# Side-chain changes in a minibinder against ribonuclease H

The target was ribonuclease H from Actinobacillus succinogenes: MRKQIEIFTDGSCLGNPGVGGIGVVLRYKQHEKTLSKGYFQTTNNRMELRAVIEALNLLKEPCEIILHSDSQYMKNGITQWIFNWKKNNWRASTGKPVKNQDLWIALDSAIQPHTIHWRWVKGHSGHRENEMCDELAKQGAENPTLEDTGYRQD

The starting design was a 90-residue minibinder: MSEKAKFMRKEFRKIIREVLDEAAKAGPTPPGILRQDTDFEFEDNMDDILNRAGLRPNHRNRDIAREIYGEVSKKVHKEFKAELKAKAKQ

Folding the sequences together gives this model.
């Protein structure tokens, strides 16, 4: 029987583009683990994607996951856009590579081992764990230590 | 808000046209794929456009932007479809 885990994520960015961060709260039974990372130059959407990727990277085995996110960008990608992207070798109708392709591919790969029940929440919902993730993401953005190596300025 | 909405409509139209016009150069594309690509481009640029309009990219302002985008997108996609029909008849 797979472990049942609850994950809460948030991404934050002080500009768009700009300094950004991620916040993660991972719960299993009575245990809680948190993650905060900051990136020197990125976007809000990249931080939303990366927060989930980094959260899933904390897991050492396939799990059954309730995953909370307030990102409409991620929701649309996971539930709609990704299917055609995979069929078209990650290219848009313009013939160009899909923007943020590096993170979309990483996300698709990271989710495959798990059974994920997505919970799409409204921002600032008042839930404790969502507020914790918001604070963790801001703390990361206030103290950036990482480069977002796949980010390209246009 | 009237001036900010006007700015956003202009920027959303620009984004949609850029995707549609570039896709037309690459060949025929199903309308559903075009809709997905323009929606993706909007979501990718929404926060930047809000900031440039002098609006914080918070929950309320994102909802406003999405409503405006929906109206603009419907109109521009209709115009684009008509352009393709007119071109095909000539």
């Amino acid at each position: 029987m797979r472990k049942q885990i609850e994950i809460f994520t948030d991404g934050s960015c002080l500009g768009n583009p700009g300094v950004g961060g991620i916040g993660v709260v991972l719960r299993y039974k009575q245990h809680e683990k948190t993650l905060s990372k900051g990136y020197f130059q990125t976007t809000n959407n990249r931080m939303e994607l990366r927060a989930v990727i980094e959260a899933l990277n904390l897991l050492k085995e396939p799990c059954e996951i309730i995953l909370h996110s307030d990102s409409q960008y991620m929701k649309n990608g996971i539930t709609q856009w990704i299917f055609n992207w995979k069929k078209n070798n990650w290219r848009a109708s313009t013939g160009k590579p899909v923007k943020n392709q590096d993170l979309w591919i990483a996300l698709d790969s990271a989710i495959q081992p798990h059974t994920i029940h997505w919970r799409w929440v409204k921002g600032h919902s008042g839930h404790r764990e969502n507020e914790m993730c918001d604070e963790l993401a801001k703390q990361g953005a206030e103290n950036p230590t990482l480069e977002d190596t796949g980010y390209r300025q246009d | 808000m009237s001036e900010k909405a006007k700015f956003m409509r202009k920027e959303f139209r620009k984004i949609i046209r850029e995707v549609l016009d570039e896709a037309a150069k690459a060949g025929p594309t199903p309308p559903g794929i075009l809709r997905q690509d323009t929606d993706f481009e909007f979501e990718d640029n929404m926060d930047d456009i809000l900031n440039r309009a002098g609006l914080r990219p918070n929950h309320r302002n994102r909802d406003i932007a999405r409503e405006i985008y929906g109206e603009v997108s419907k109109k521009v996609h209709k115009e684009f479809k008509a352009e393709l029909k007119a071109k095909a008849k000539q």

The site centred on the target's helical residues Tyr73, Trp81 and Trp85 and its loop from Arg91 to Asn100. The binder laid its second helix across this surface, with its first and third helices touching the edges. All structures and outcomes were computed rather than measured, with binding judged from each variant's predicted interface. Every change was made in the binder, starting from the best design so far, called the reference.

## Step 1: p.Phe40His

Phe40, on the binder's second helix, sat against target Tyr73, Trp81, Trp85, Val98 and Lys99. Histidine here was predicted to improve binding and entered the reference. It kept all those neighbours except Val98 and hydrogen-bonded to Tyr73, while binder Glu41 and Glu43 gained contacts with target Lys99 and Tyr73, respectively. The pocket probably suited a ring that could also partner the tyrosine hydroxyl.

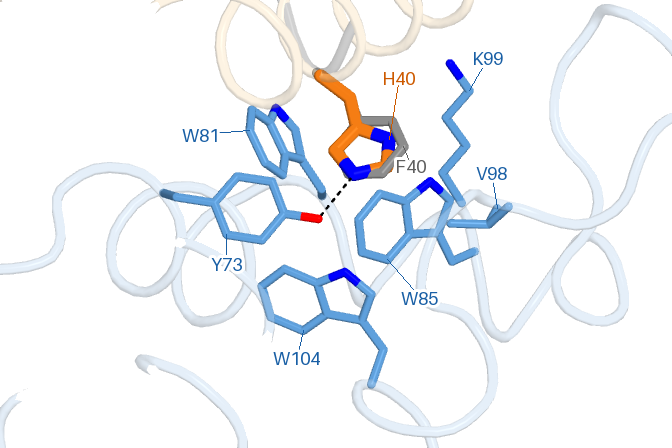
The p.Phe40His change (old side chain gray, new orange) among target Tyr73, Trp81, Trp85 and Lys99 (blue). Only one of the repeated predictions is pictured each time, with dashes for its possible hydrogen bonds; the description keeps to bonds found in a majority of the models.

## Step 2: p.Gln36Asn and p.Asp37Phe

Binder Gln36 hydrogen-bonded to target Asn84 and the Trp81 backbone, and binder Asp37 to the side chain and backbone of target Ser93. The pair was predicted to impair binding severely and was dropped. No reliable pose emerged, but asparagine may have been too short, and phenylalanine could not supply the aspartate's hydrogen bonds.

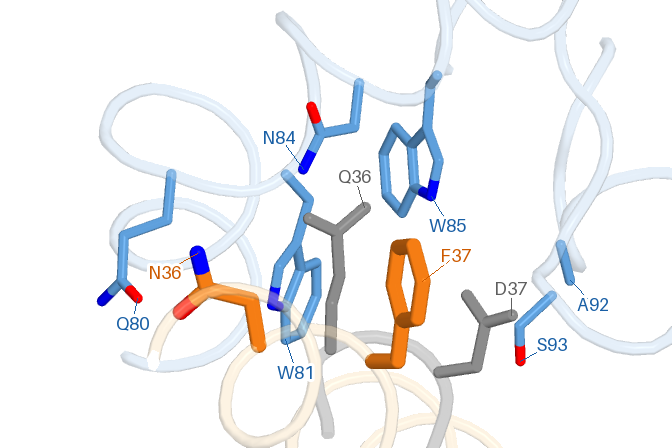
The p.Gln36Asn and p.Asp37Phe changes with target Trp81, Asn84 and Ser93.

## Step 3: p.Gln36Phe and p.His40Asp

Binder Gln36 and His40 both leaned on target Trp81, and each made hydrogen bonds nearby. Predicted binding was greatly impaired, so the reference stood. The binder could not be placed with confidence. Burying a carboxylate among aromatic rings was plausibly costly, though losing the glutamine's amide may also have mattered.

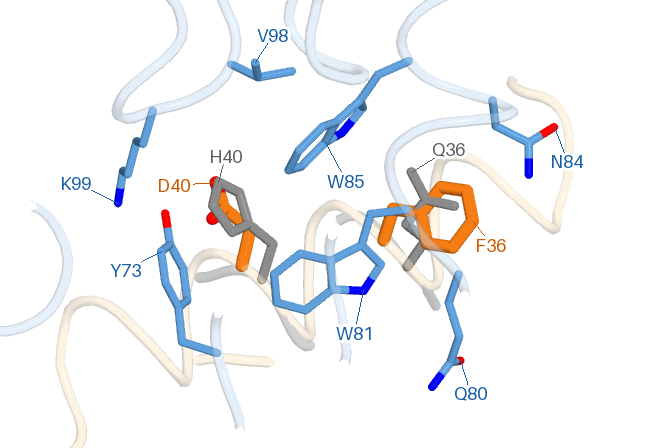
The p.Gln36Phe and p.His40Asp changes with target Tyr73, Trp81, Asn84 and Trp85.

## Step 4: p.Glu41Asp and p.His59Ser

Binder Glu41 formed a salt bridge with target Lys99, while His59, on the binder's third helix, touched target Asp70 and Gly123. Shortening both left predicted binding about the same, and neither change was kept. Neither new residue held a steady target contact, suggesting that the old interactions contributed little.

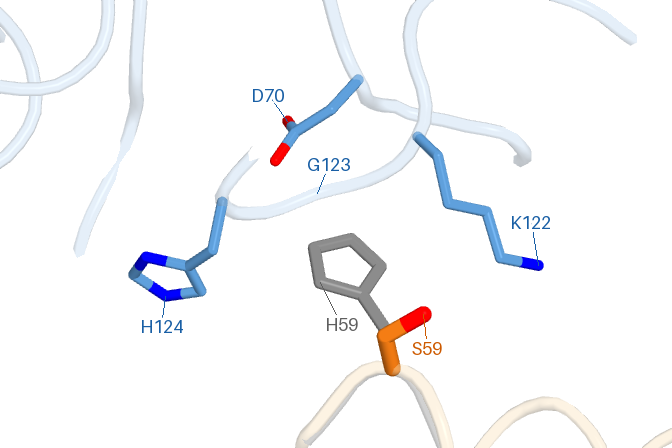
The p.His59Ser change beside target Asp70, Gly123 and His124.

## Step 5: p.Ala26Tyr and p.His40Phe

Ala26, on the binder's first helix, grazed target Ser93, Thr94 and Gly95, while binder His40 occupied the aromatic pocket. This combination was predicted to impair binding sharply and was discarded. Tyr26 reached target Thr94 and Lys96, and the grip on that loop shifted from binder Glu22, Ala23 and Thr29 to Gly27, Ile33 and Leu34. Phe40 filled the pocket without a hydrogen bond to target Tyr73. Either effect could have contributed.

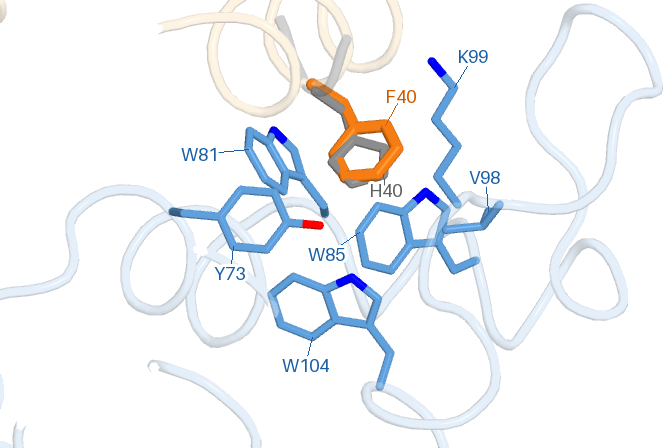
The p.His40Phe change among target Tyr73, Trp81, Trp85 and Val98.

## Step 6: p.Ala26Arg and p.Asn51Leu

Binder Ala26 only brushed the target loop, and Asn51, far along the binder's second helix, had no stable partner on the target. Together the changes were predicted to improve binding, and both were carried forward. Arg26 lay against target Thr94 and Gly95, Leu51 covered target Gly15, and binder Asp47 picked up target Asn16. The interface probably benefited from extending at its ends, although neither change was tested alone.

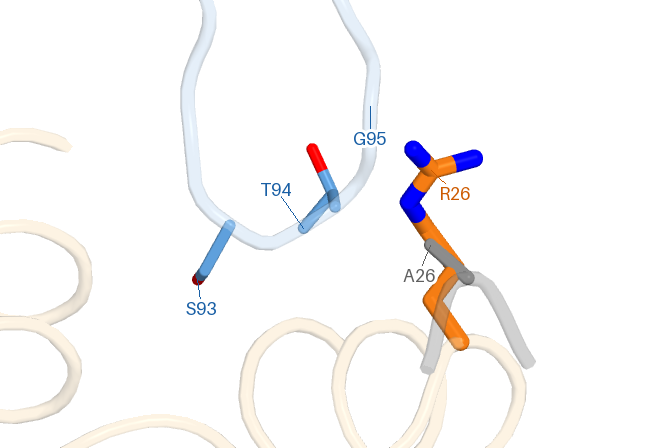
The p.Ala26Arg change beside target Ser93, Thr94 and Gly95.

## Step 7: p.His40Phe and p.Asp44Val

Binder His40 hydrogen-bonded to target Tyr73, and binder Asp44 formed a salt bridge with target Lys99. Replacing both heavily impaired predicted binding, and the reference stayed. The binder moved elsewhere, with Phe40 and Val44 making backbone hydrogen bonds to target Ser36 and Glu32. The changes had apparently destabilised the original pose.

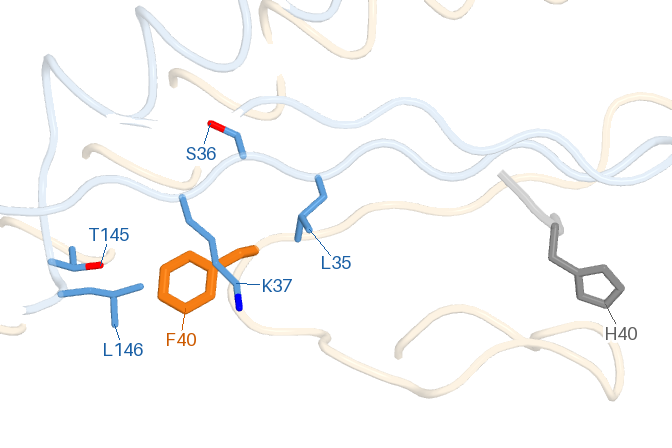
The p.His40Phe change, with binders superposed, near target Ser36, Lys37 and Leu146.

## Step 8: p.Ile33Arg and p.Asp44Val

On the binder's second helix, Ile33 touched target Asn84 and Asp44 paired with target Lys99. Binding was predicted to improve, and this variant became the reference. Arg33 rested on target Asn88 and Ser93 and hydrogen-bonded to the backbone of Arg91 and Ala92, as suits a guanidinium group near carbonyls. Val44 traded the salt bridge for packing against target Tyr73 and Lys99. Either could explain the gain, and valine's acceptance here pointed to Phe40 as the likelier problem in step 7.

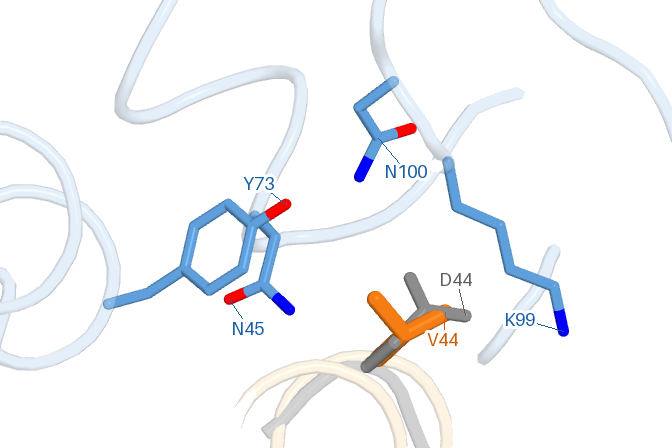
The p.Asp44Val change among target Asn45, Tyr73, Lys99 and Asn100.

## Step 9: p.Glu43Phe and p.Asp48Met

Binder Glu43 lay against target Tyr73 and Trp81, its backbone hydrogen-bonded to target Asn45, while binder Asp48 touched target Asn16. The two hydrophobic replacements were predicted to impair binding and were set aside. Phe43 kept the old contacts and added target Gln72 and Asn76, whereas Met48 scarcely reached Asn16. The contacts did not clearly explain the loss.

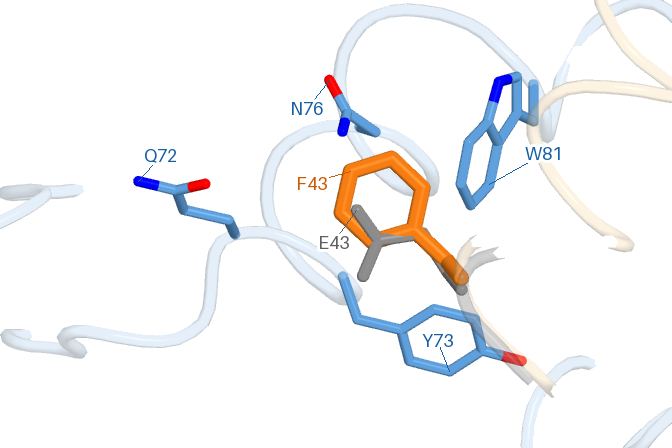
The p.Glu43Phe change with target Gln72, Tyr73, Asn76 and Trp81.

## Step 10: p.Val44Asp and p.Leu51Gln

Binder Val44 contacted target Tyr73 and Lys99, and binder Leu51 covered target Gly15. Making both polar impaired predicted binding, so valine and leucine remained. Asp44 regained the Lys99 salt bridge and hydrogen-bonded to target Asn100, and Gln51 bonded to the target Asn16 backbone, while binder His59 lost target His124. The new polar bonds may not have repaid the cost of shedding water.

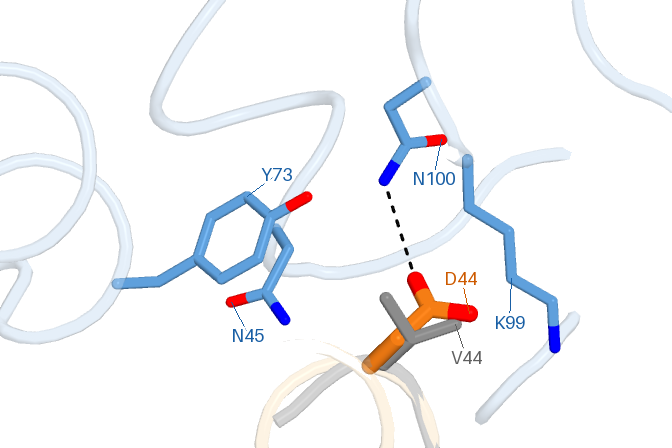
The p.Val44Asp change with target Tyr73, Lys99 and Asn100.

## Step 11: p.His40Met and p.Arg62Thr

Binder His40 sat in the aromatic pocket, while Arg62, on the binder's third helix, skimmed target Asn44. A large impairment of binding was predicted, and the variant was dropped. In a different pose, the Met40 backbone bonded to target Ser36 and Thr62 grazed target Gln30. Losing histidine's polar ring seemed the likelier cause, though it was not isolated.

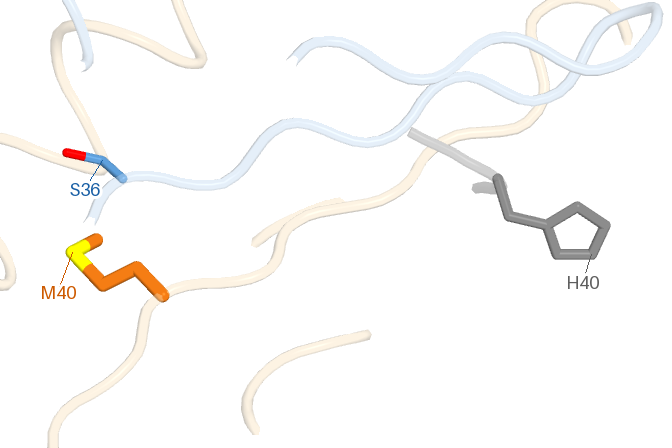
The p.His40Met change, with binders superposed, near target Ser36.

## Step 12: p.Arg33Ile and p.Gln36Ala

Binder Arg33 bonded to the target backbone at Arg91 and Ala92, and binder Gln36 engaged target Trp81 and Asn84. Predicted binding hardly moved, and the reference was retained. Ile33 settled against Asn84, while Ala36 only brushed Trp81. Both sets of hydrogen bonds thus appeared dispensable in this combination, which cast suspicion on the changes at binder positions 37 and 40 in steps 2 and 3.

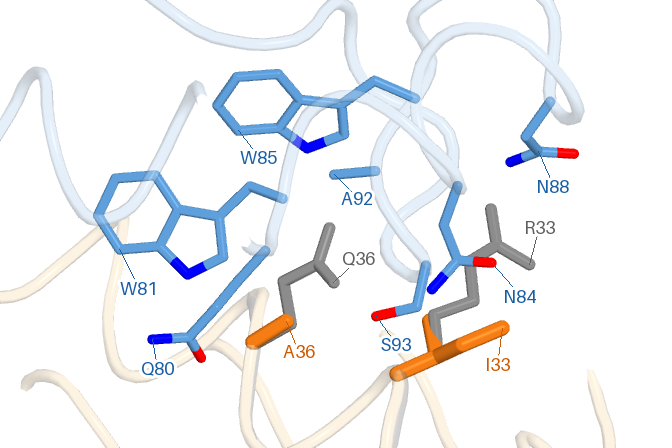
The p.Arg33Ile and p.Gln36Ala changes with target Trp81, Asn84, Asn88 and Ala92.

## Step 13: p.Arg33Ile and p.Asn45Ser

Binder Arg33 held the target loop, whereas binder Asn45 made only glancing contact with target Asn16 and Lys99. This pair was predicted to impair binding severely and was not kept. No trustworthy pose was obtained. Since Ile33 had been tolerated in step 12, the serine or the combination may have been responsible, but the contacts offered no explanation.

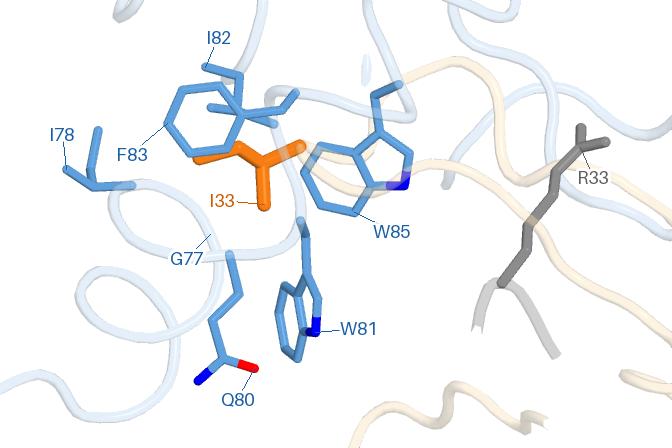
The p.Arg33Ile change, overlaid on the reference pose, with target Gln80, Trp81 and Trp85.

## Step 14: p.His59Ser

Binder His59 hydrogen-bonded to target Asp70 and touched Gly123 and His124. Serine was predicted to leave binding essentially unchanged, so the reference stood. It made no lasting target contact, supporting the inference from step 4 that this edge of the interface added little.

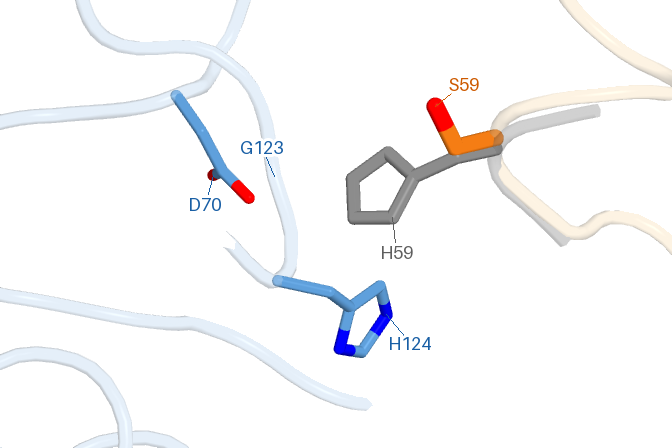
The p.His59Ser change with target Asp70, Gly123 and His124.

## Step 15: p.His40Phe

Binder His40 nestled among target Tyr73, Trp81, Trp85 and Lys99. On its own, phenylalanine was predicted to impair binding greatly, and histidine stayed. The binder relocated, putting Phe40 against target Ser36, Gln139 and Asn143. Phenylalanine had fitted the pocket in the starting design, so the missing hydrogen bond to Tyr73 was a likelier cause than size alone.

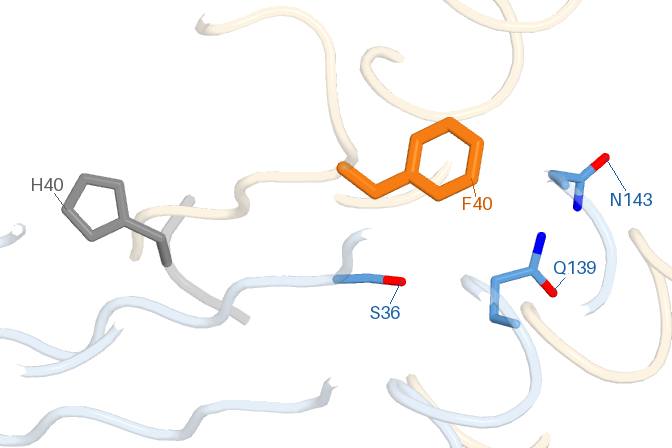
The p.His40Phe change, with binders superposed, near target Ser36, Gln139 and Asn143.

## Step 16: p.Thr29Val and p.Arg33Ile

Binder Thr29, in the loop before the second helix, shared target Ser93 with binder Arg33. Changing both strongly impaired predicted binding, and neither change was adopted. In the altered pose, Val29 had no steady partner and Ile33 lay among target Lys3, Ile5, Tyr28 and Glu61. Disturbing two contacts with Ser93 at once may have loosened the hold on that loop.

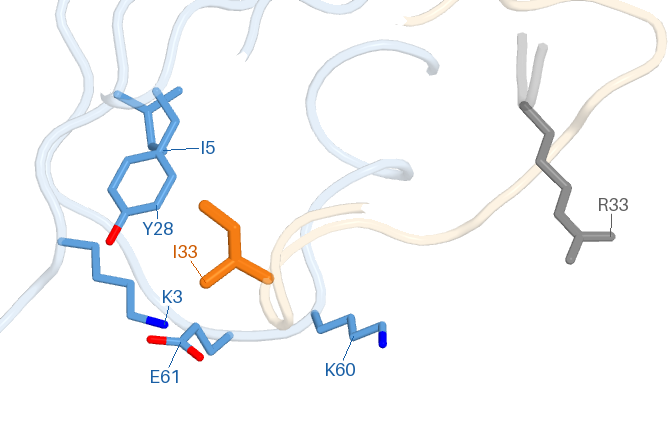
The p.Arg33Ile change, with binders superposed, near target Lys3, Ile5, Tyr28 and Glu61.

## Step 17: p.His40Ile

Binder His40 provided both ring packing and a hydrogen bond at target Tyr73. With isoleucine, predicted binding was severely impaired, and the reference was kept. The binder again shifted, with the Ile40 backbone bonding to target Ser36. Hydrophobic bulk alone apparently could not stand in for histidine.

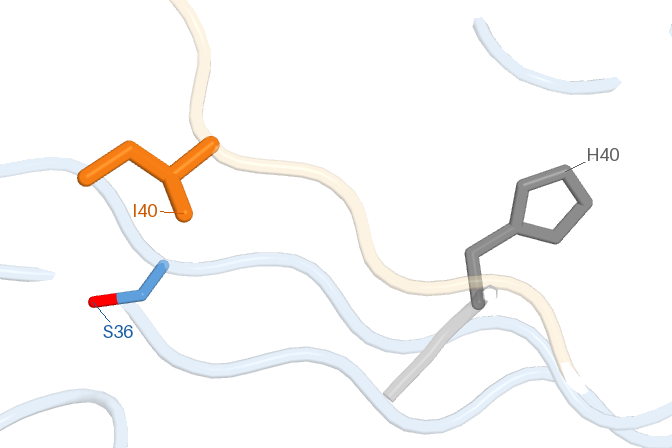
The p.His40Ile change, with binders superposed, near target Ser36.

## The final design and what the target wanted

The best design came from step 8: MSEKAKFMRKEFRKIIREVLDEAAKRGPTPPGRLRQDTDHEFEVNMDDILLRAGLRPNHRNRDIAREIYGEVSKKVHKEFKAELKAKAKQ

It carried p.Ala26Arg, p.Ile33Arg, p.Phe40His, p.Asp44Val and p.Asn51Leu. Its interface was modelled confidently, and its predicted binding was far better than that of the starting design.

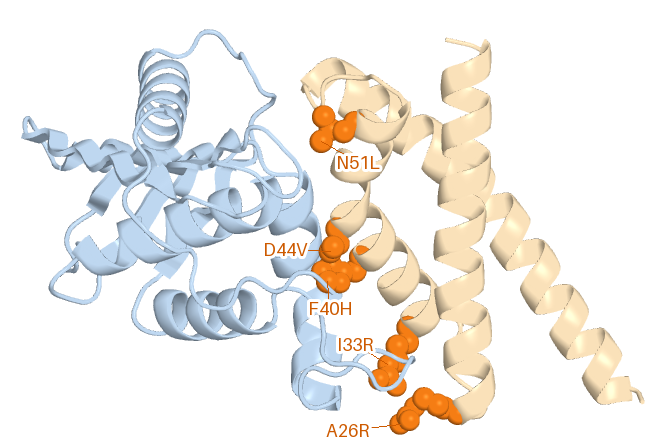
The final complex, with the target pale blue, the binder pale orange and the changed side chains as orange spheres.

Above all, the predictions favored histidine at binder position 40, a polar ring that packed against target Trp81 and Trp85 while hydrogen-bonding to Tyr73. On evidence from paired changes, they also favored nonpolar side chains at binder positions 44 and 51, facing target Tyr73 and Gly15, and arginines at 26 and 33 along the target's Arg91 to Gly95 stretch. Binder Asp37 and Thr29, small polar partners of target Ser93, looked worth preserving, whereas binder positions 41 and 59 tolerated shorter residues, as did 36 in one pairing.

The predictions argued against phenylalanine, isoleucine, methionine or aspartate at binder position 40. Aromatic residues at 26, 36, 37 and 43 also appeared only in variants with poorer predicted binding, though always alongside a second change.